User: What does the starting design look like against its target, ScpB, a subunit of the SMC-Scp complex from Candidatus Falkowbacteria?

Target: MSSLKSKIESLLFISTKPMALSLLAKLLKVDKKEIAKSADELMIDYKNNQAGVQIIKTDSKYQMVSAPDNVKVIQEFVADETTGELSRPSLEALTIIAYRGPVSKIDLDRIRGVNCALILRNLLIRGLIESRLDKKKNETYYSATLDFVRFLGLNEIKDLPDYLKLHQDDTIDRMLIAGQ

Starting minibinder: MRMTPRDRRFLIWLLGLIAVNASSDDATAERYFRIFREEFGSPEEIREDGRTFYPDLPPEKIEKMIEYRERY

Predicted starting complex, target first:
Amino acid sequence: MSSLKSKIESLLFISTKPMALSLLAKLLKVDKKEIAKSADELMIDYKNNQAGVQIIKTDSKYQMVSAPDNVKVIQEFVADETTGELSRPSLEALTIIAYRGPVSKIDLDRIRGVNCALILRNLLIRGLIESRLDKKKNETYYSATLDFVRFLGLNEIKDLPDYLKLHQDDTIDRMLIAGQ
Amino acid sequence: MRMTPRDRRFLIWLLGLIAVNASSDDATAERYFRIFREEFGSPEEIREDGRTFYPDLPPEKIEKMIEYRERY
């Protein structure tokens, strides 16, 4: 049976944003005082061990972050991701965005059958795609950049084979995989 | 920021596969392979790229790409 610290640790690890004390208490069905005690102890344990991850607390919220002492190695890793070869899933996602853009993350994840958050971040940093907020839907949409089209060797995005057909087609991912 | 020459080669090859996978008519596929004829290279280069990028792809799909590449 896992400890309360262990449960808090796992939730902070998978969370993409700070977690409120009240949310942790609700999820774990434990009194707020007990959550705060365990989370504060966990935070101190990470600090005392000089761990590569730390827990910070602001406004009764807890968040797992990378240790500030390691900022240089993290910056070097991030720089490598923008200059190295793209993964096959990233290049396939880029192709789908080129055909289906402007496309939301929700629609892209549905087409791909996976969470594309890291792929989108990488493609944005490289300048291969761009994002725009649709204020009416409160959703972010992604499109291939002009730089991408020109680096590929095309004059415009509509020069992609069967652009008009595949621009509206949800099956583009199946055509990428194994020639289906 | 940009993509590497290998990334560009992959994308051009992949778009060729899309052009032959029955979403294109013959004229569209022929035009695409004509535009990028030099990037595709020889028939053996097309096969080698297929082995590199999609090792599990049925050989028939690659041979169809070569068929379009060899048309004038």

Model: The binder's first helix makes most of the contacts. Its Phe10, Leu11, Leu14, Leu15 and Ile18 cover a largely hydrophobic target surface that includes Leu91, Tyr99, Phe148, Leu152 and Leu176, while its Asp7 and Arg8 hydrogen-bond to the target's backbone. All structures and binding changes here are computed, with none measured in a lab.

User: How does Met1Val + Leu17Pro do?

Model: It comes out far behind the starting design in the prediction, with no reliable pose. Both original residues only graze the target, so lost contacts explain little. Proline probably disrupts the first helix, though the swaps aren't tested separately.

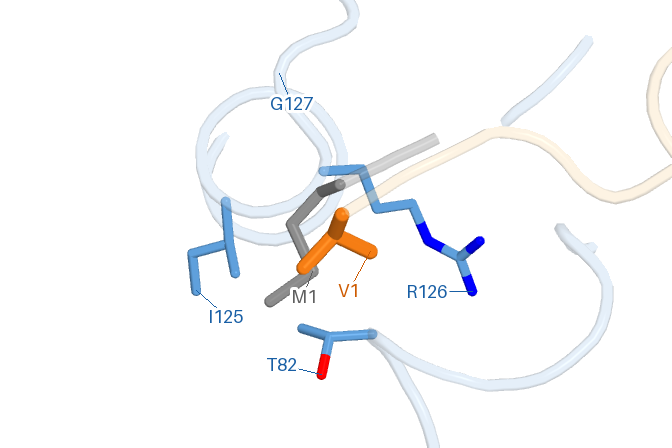
Met1Val near target Thr82 and Arg126, with the old side chain gray, the new one orange and target residues blue. The close-ups each come from a single predicted structure, whose polar contacts are dashed; the text follows the consensus of the predictions, so the two can differ.

User: What about Asn21Leu + Ala22Thr?

Model: This variant is more likely to bind, by the model, and becomes the running best. Leu21 trades a hydrogen bond to the backbone of target Met175 for packing against that residue. Where Ala22 only brushed target Lys165, Thr22 hydrogen-bonds to Asp162 and packs against Leu166 and Met175. Threonine's hydroxyl and methyl plausibly suit this mixed patch, but either swap could be responsible.

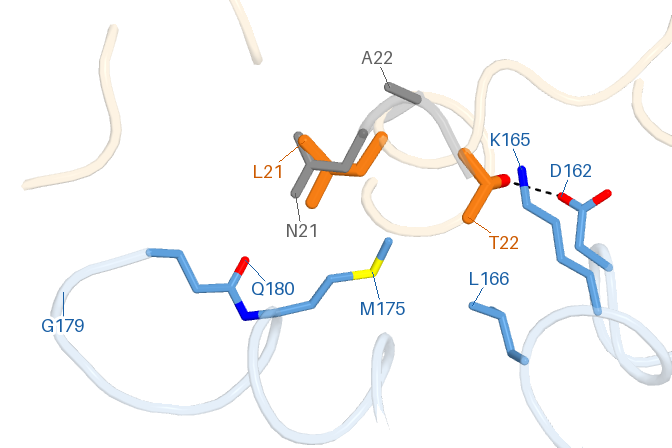
Asn21Leu + Ala22Thr beside target Asp162, Lys165, Leu166 and Met175.

User: And Met1Tyr + Phe10Val + Leu14Gly?

Model: The prediction puts it far behind, and no dependable pose emerges. Met1 lay against target Phe151, Phe10 against Arg88 and Leu91, and Leu14 against Thr95 and Leu176. Shrinking the latter two binder residues likely hollows out the interface, and glycine also tends to destabilize helices.

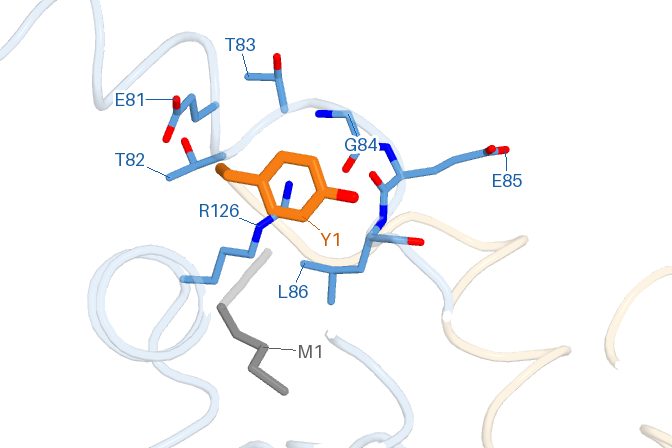
Met1Tyr, overlaid on the earlier pose, near target Thr82, Glu85 and Arg126.

User: What happens with Asp7Leu + Tyr32Lys?

Model: Binding is far less likely, by the model, which cannot settle on a pose. Leucine can't reproduce Asp7's hydrogen bond to the backbone of target Leu86, and lysine lacks the ring that Tyr32 rested on target Pro161. Either loss could matter.

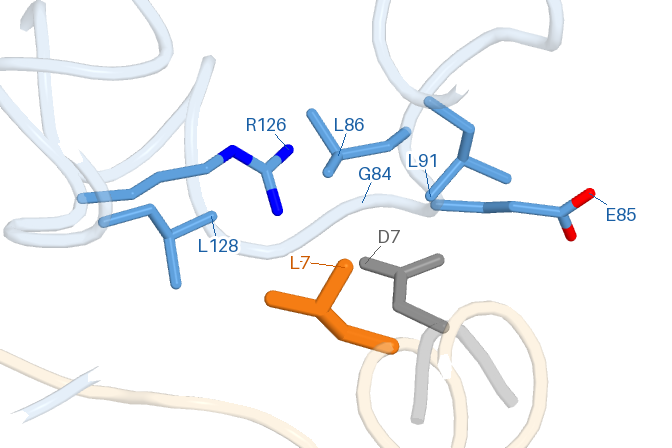
Asp7Leu among target Glu85, Leu86 and Leu91.

User: How about Ala19Phe + Ser24Tyr?

Model: It also falls far behind in the prediction, without a trustworthy pose. Ala19 sat against target Pro161, and Ser24 hydrogen-bonded to target Asp162. Two aromatic rings may simply be too bulky beside that loop.

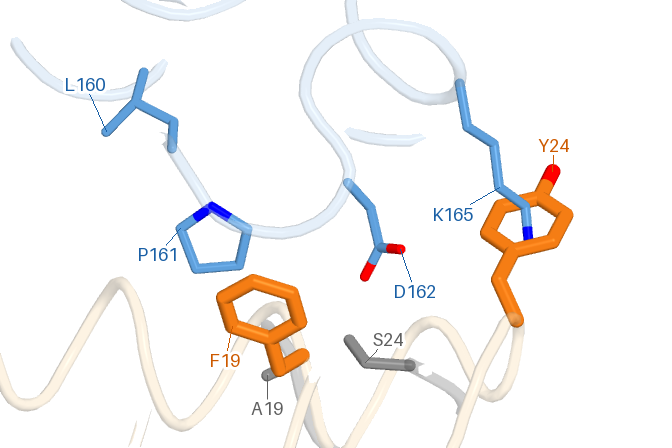
Ala19Phe + Ser24Tyr, overlaid on the earlier pose, by target Pro161 and Asp162.

User: What does Asp7Glu + Phe10Ile do?

Model: By the model, it is much less likely to bind. Glu7 keeps the bond to target Leu86 and adds a salt bridge to Arg126, but leaves Leu91. Ile10 touches target Leu91 but not Arg88. Binder Leu11 and Leu14 also lose contacts, so looser packing along the helix may outweigh the new charge pair.

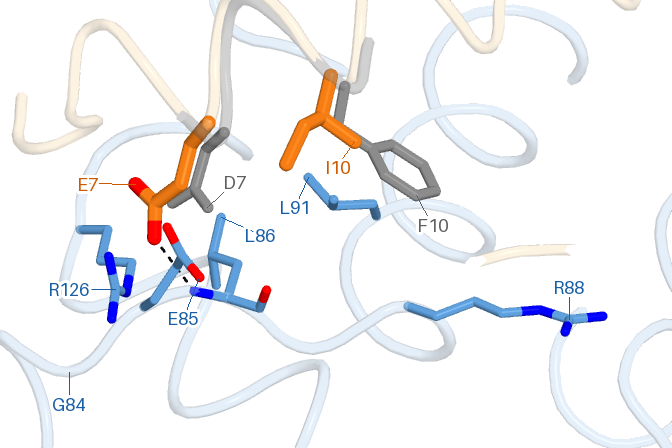
Asp7Glu + Phe10Ile with target Leu86, Arg88, Leu91 and Arg126.

User: And Arg2Asp + Asp7Leu?

Model: That pair lands far behind in the prediction, with no credible pose. Arg2 lay against target Arg126, bonding to it through its own backbone, and Asp7's hydrogen bond is again removed. Both variants carrying Leu7 fare badly, which casts suspicion on it without isolating it.

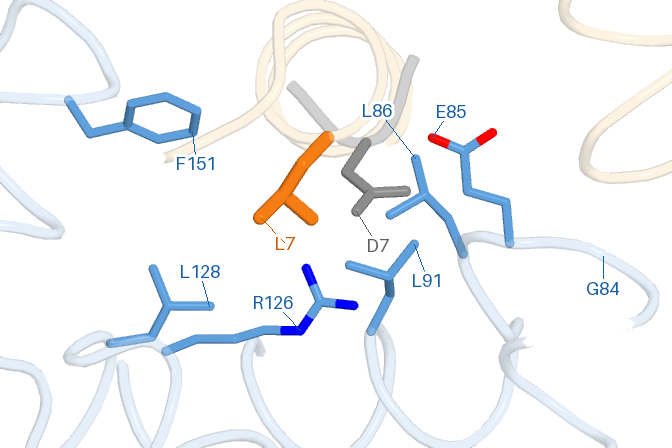
Asp7Leu near target Leu86, Arg126 and Phe151.

User: Where does Leu14Thr + Ile35Glu land?

Model: Far behind the running best in the prediction. Thr14 loses Leu14's contact with target Thr95 and hardly reaches Leu176. Ile35 only skimmed the target around Gly153, as does Glu35. The smaller, more polar residue at 14 seems the likelier cause, although a new charge near target leucines could contribute.

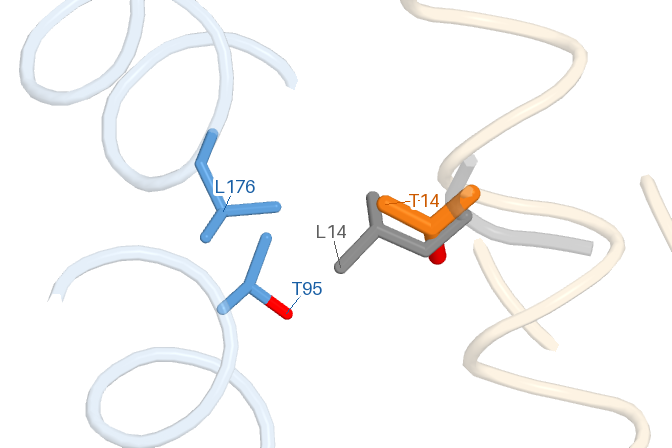
Leu14Thr facing target Thr95 and Leu176.

User: How does Arg2Lys + Ile12Phe + Tyr54Met fare?

Model: The model makes binding far less likely and finds no convincing pose. Methionine can't replace Tyr54's hydrogen bond to target Glu92, and phenylalanine may crowd the spot where Ile12 grazed target Leu152. Lys2 keeps the charge of Arg2, which lay against target Arg126. Their effects can't be separated.

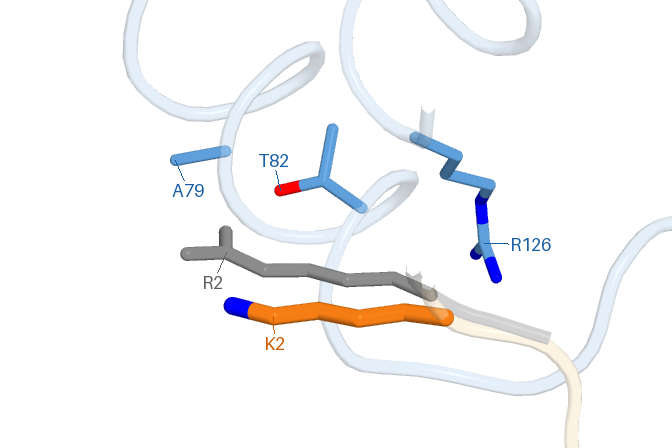
Arg2Lys near target Ala79, Thr82 and Arg126.

User: What about Arg2Tyr + Arg8Gly?

Model: It trails by a wide margin in the prediction. Tyr2 preserves the packing and a backbone bond with target Arg126. Gly8, however, loses Arg8's hydrogen bonds to the backbone of target Phe151 and Leu152. Arginine suits exposed carbonyls at a helix end, so that loss is the more plausible cause.

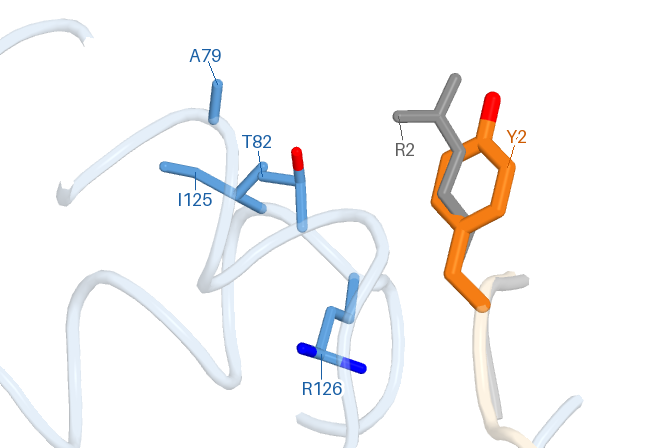
Arg2Tyr beside target Ile125 and Arg126.

User: And Phe10Tyr + Tyr32Phe?

Model: This one is less likely to bind, by the model. Tyr10 still meets target Arg88 and Leu91, and Phe32 still meets Pro161, so the contacts don't explain the drop.

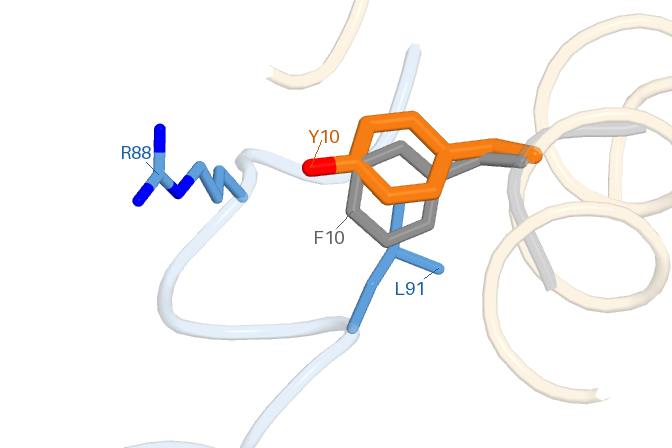
Phe10Tyr against target Arg88 and Leu91.

User: What comes of Met1Ser + Arg6Tyr?

Model: It comes out ahead in the prediction and becomes the running best. Ser1 gives up Met1's packing on target Phe151. Tyr6 stays against target Glu85 but loses Arg6's salt bridge there and its bond to Leu86. Binder Asp7 gains a salt bridge to target Arg126, but with so much lost, the contacts offer no clear explanation.

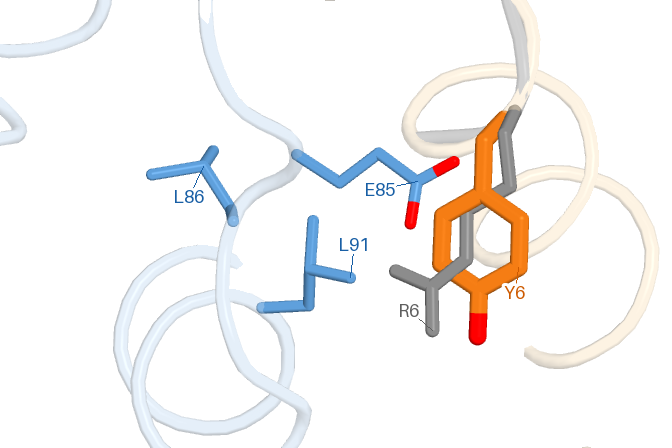
Arg6Tyr near target Glu85 and Leu86, with the old binder overlaid on the new pose.

User: How about Ile12Leu + Thr28Ser + Asp56Glu?

Model: It is about level in the prediction, so the running best stands. Leu12 meets target Leu152 more fully than Ile12 did. Ser28 trades packing on target Pro161 for hydrogen bonds to the backbone of Leu160 and Asp162. Glu56 forms a salt bridge with target Arg88, where Asp56 had no lasting contact. Extra contacts don't guarantee a gain.

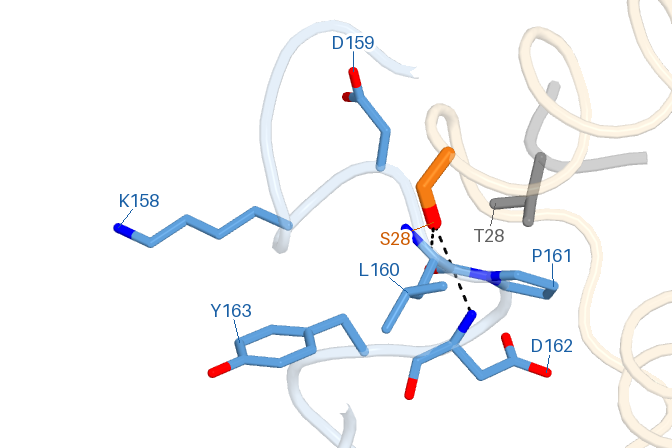
Thr28Ser by target Asp159, Leu160, Pro161 and Asp162.

User: And Thr28Ser + Ala29Val + Asp56Glu?

Model: By the model, this variant is more likely to bind, and it takes over as the running best. Ser28 bonds to the backbone of target Asp162, the longer Glu56 again reaches Arg88, and Val29 brushes Asp162, where Ala29 made no consistent contact. Given the previous variant, adding Val29 or keeping Ile12 seems to matter, perhaps through a subtle shift in packing.

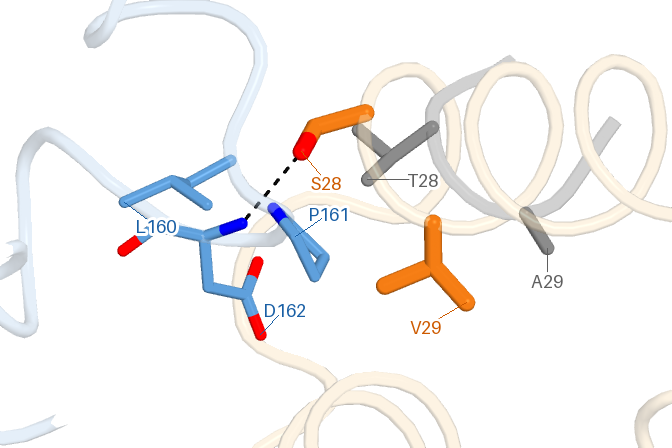
Thr28Ser + Ala29Val beside target Leu160, Pro161 and Asp162.

User: What does Arg8Pro + Leu15Asp + Ile18Phe do?

Model: It drops far behind in the prediction, leaving no reliable pose. Proline removes Arg8's hydrogen bonds and likely distorts the helix. Asp15 puts a charge where leucine met target Tyr99, Leu160 and Pro161, and Phe18 may overfill Ile18's place among target Tyr99, Ile172 and Met175. Any of these could suffice.

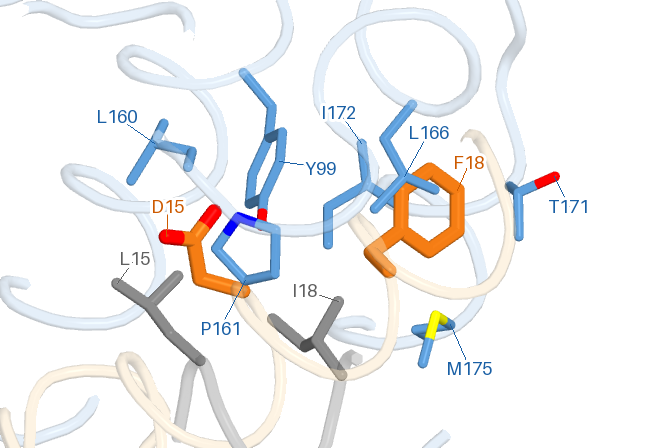
Leu15Asp + Ile18Phe, overlaid on the earlier pose, among target Tyr99, Leu160, Ile172 and Met175.

User: And Thr22Ser + Asp25Ser + Tyr32Phe?

Model: It is about as likely to bind, by the model, and isn't carried forward. Ser22 keeps the hydrogen bond to target Asp162 but leaves Met175. Ser25 removes both a like-charge pairing and a backbone bond with Asp162, which may offset each other. Phe32 stays on target Pro161, and its apparent tolerance here hints that Phe10Tyr caused the earlier drop.

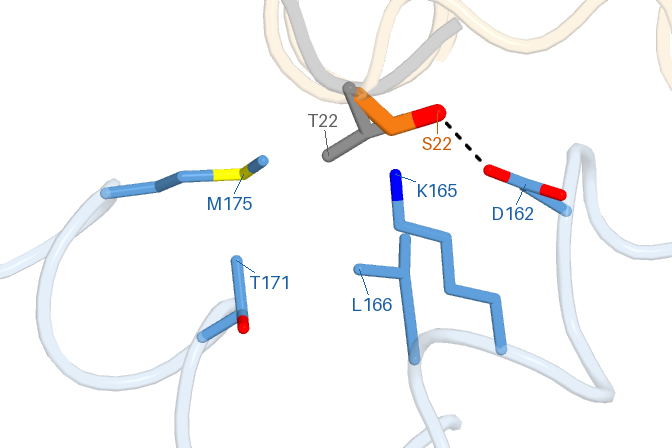
Thr22Ser near target Asp162, Leu166 and Met175.

User: Which design is best overall, and what does this target want?

Model: The best carries Met1Ser + Arg6Tyr + Asn21Leu + Ala22Thr + Thr28Ser + Ala29Val + Asp56Glu. It comes out far ahead of the start in the prediction, with a confidently modelled interface.

Final design: SRMTPYDRRFLIWLLGLIAVLTSSDDASVERYFRIFREEFGSPEEIREDGRTFYPELPPEKIEKMIEYRERY

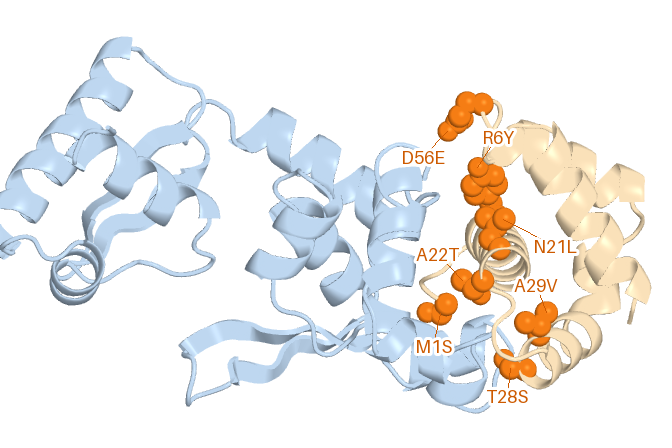
The final complex, with the target pale blue, the binder pale orange and side chains changed from the start as orange spheres.

The predictions favor an unbroken first helix with a hydrophobic face: binder Phe10 on target Arg88 and Leu91, Leu11 on Phe148 and Leu152, Leu14 on Thr95 and Leu176, Leu15 and Ile18 on Tyr99, and Leu21 on Met175. Binder Asp7 and Arg8 appear to anchor it through hydrogen bonds to the target's backbone.

Around target Pro161 and Asp162, the predictions favor a small residue at binder position 19, small hydroxyl side chains at 22, 24 and 28, and an aromatic ring at 32. Binder Tyr54 and Glu56 supply polar partners for target Glu92 and Arg88.

Since the swaps come in groups, the cautions are inferences: avoid proline or glycine in the first helix, smaller or charged residues on its hydrophobic face, leucine at 7, and bulky rings at 19 and 24.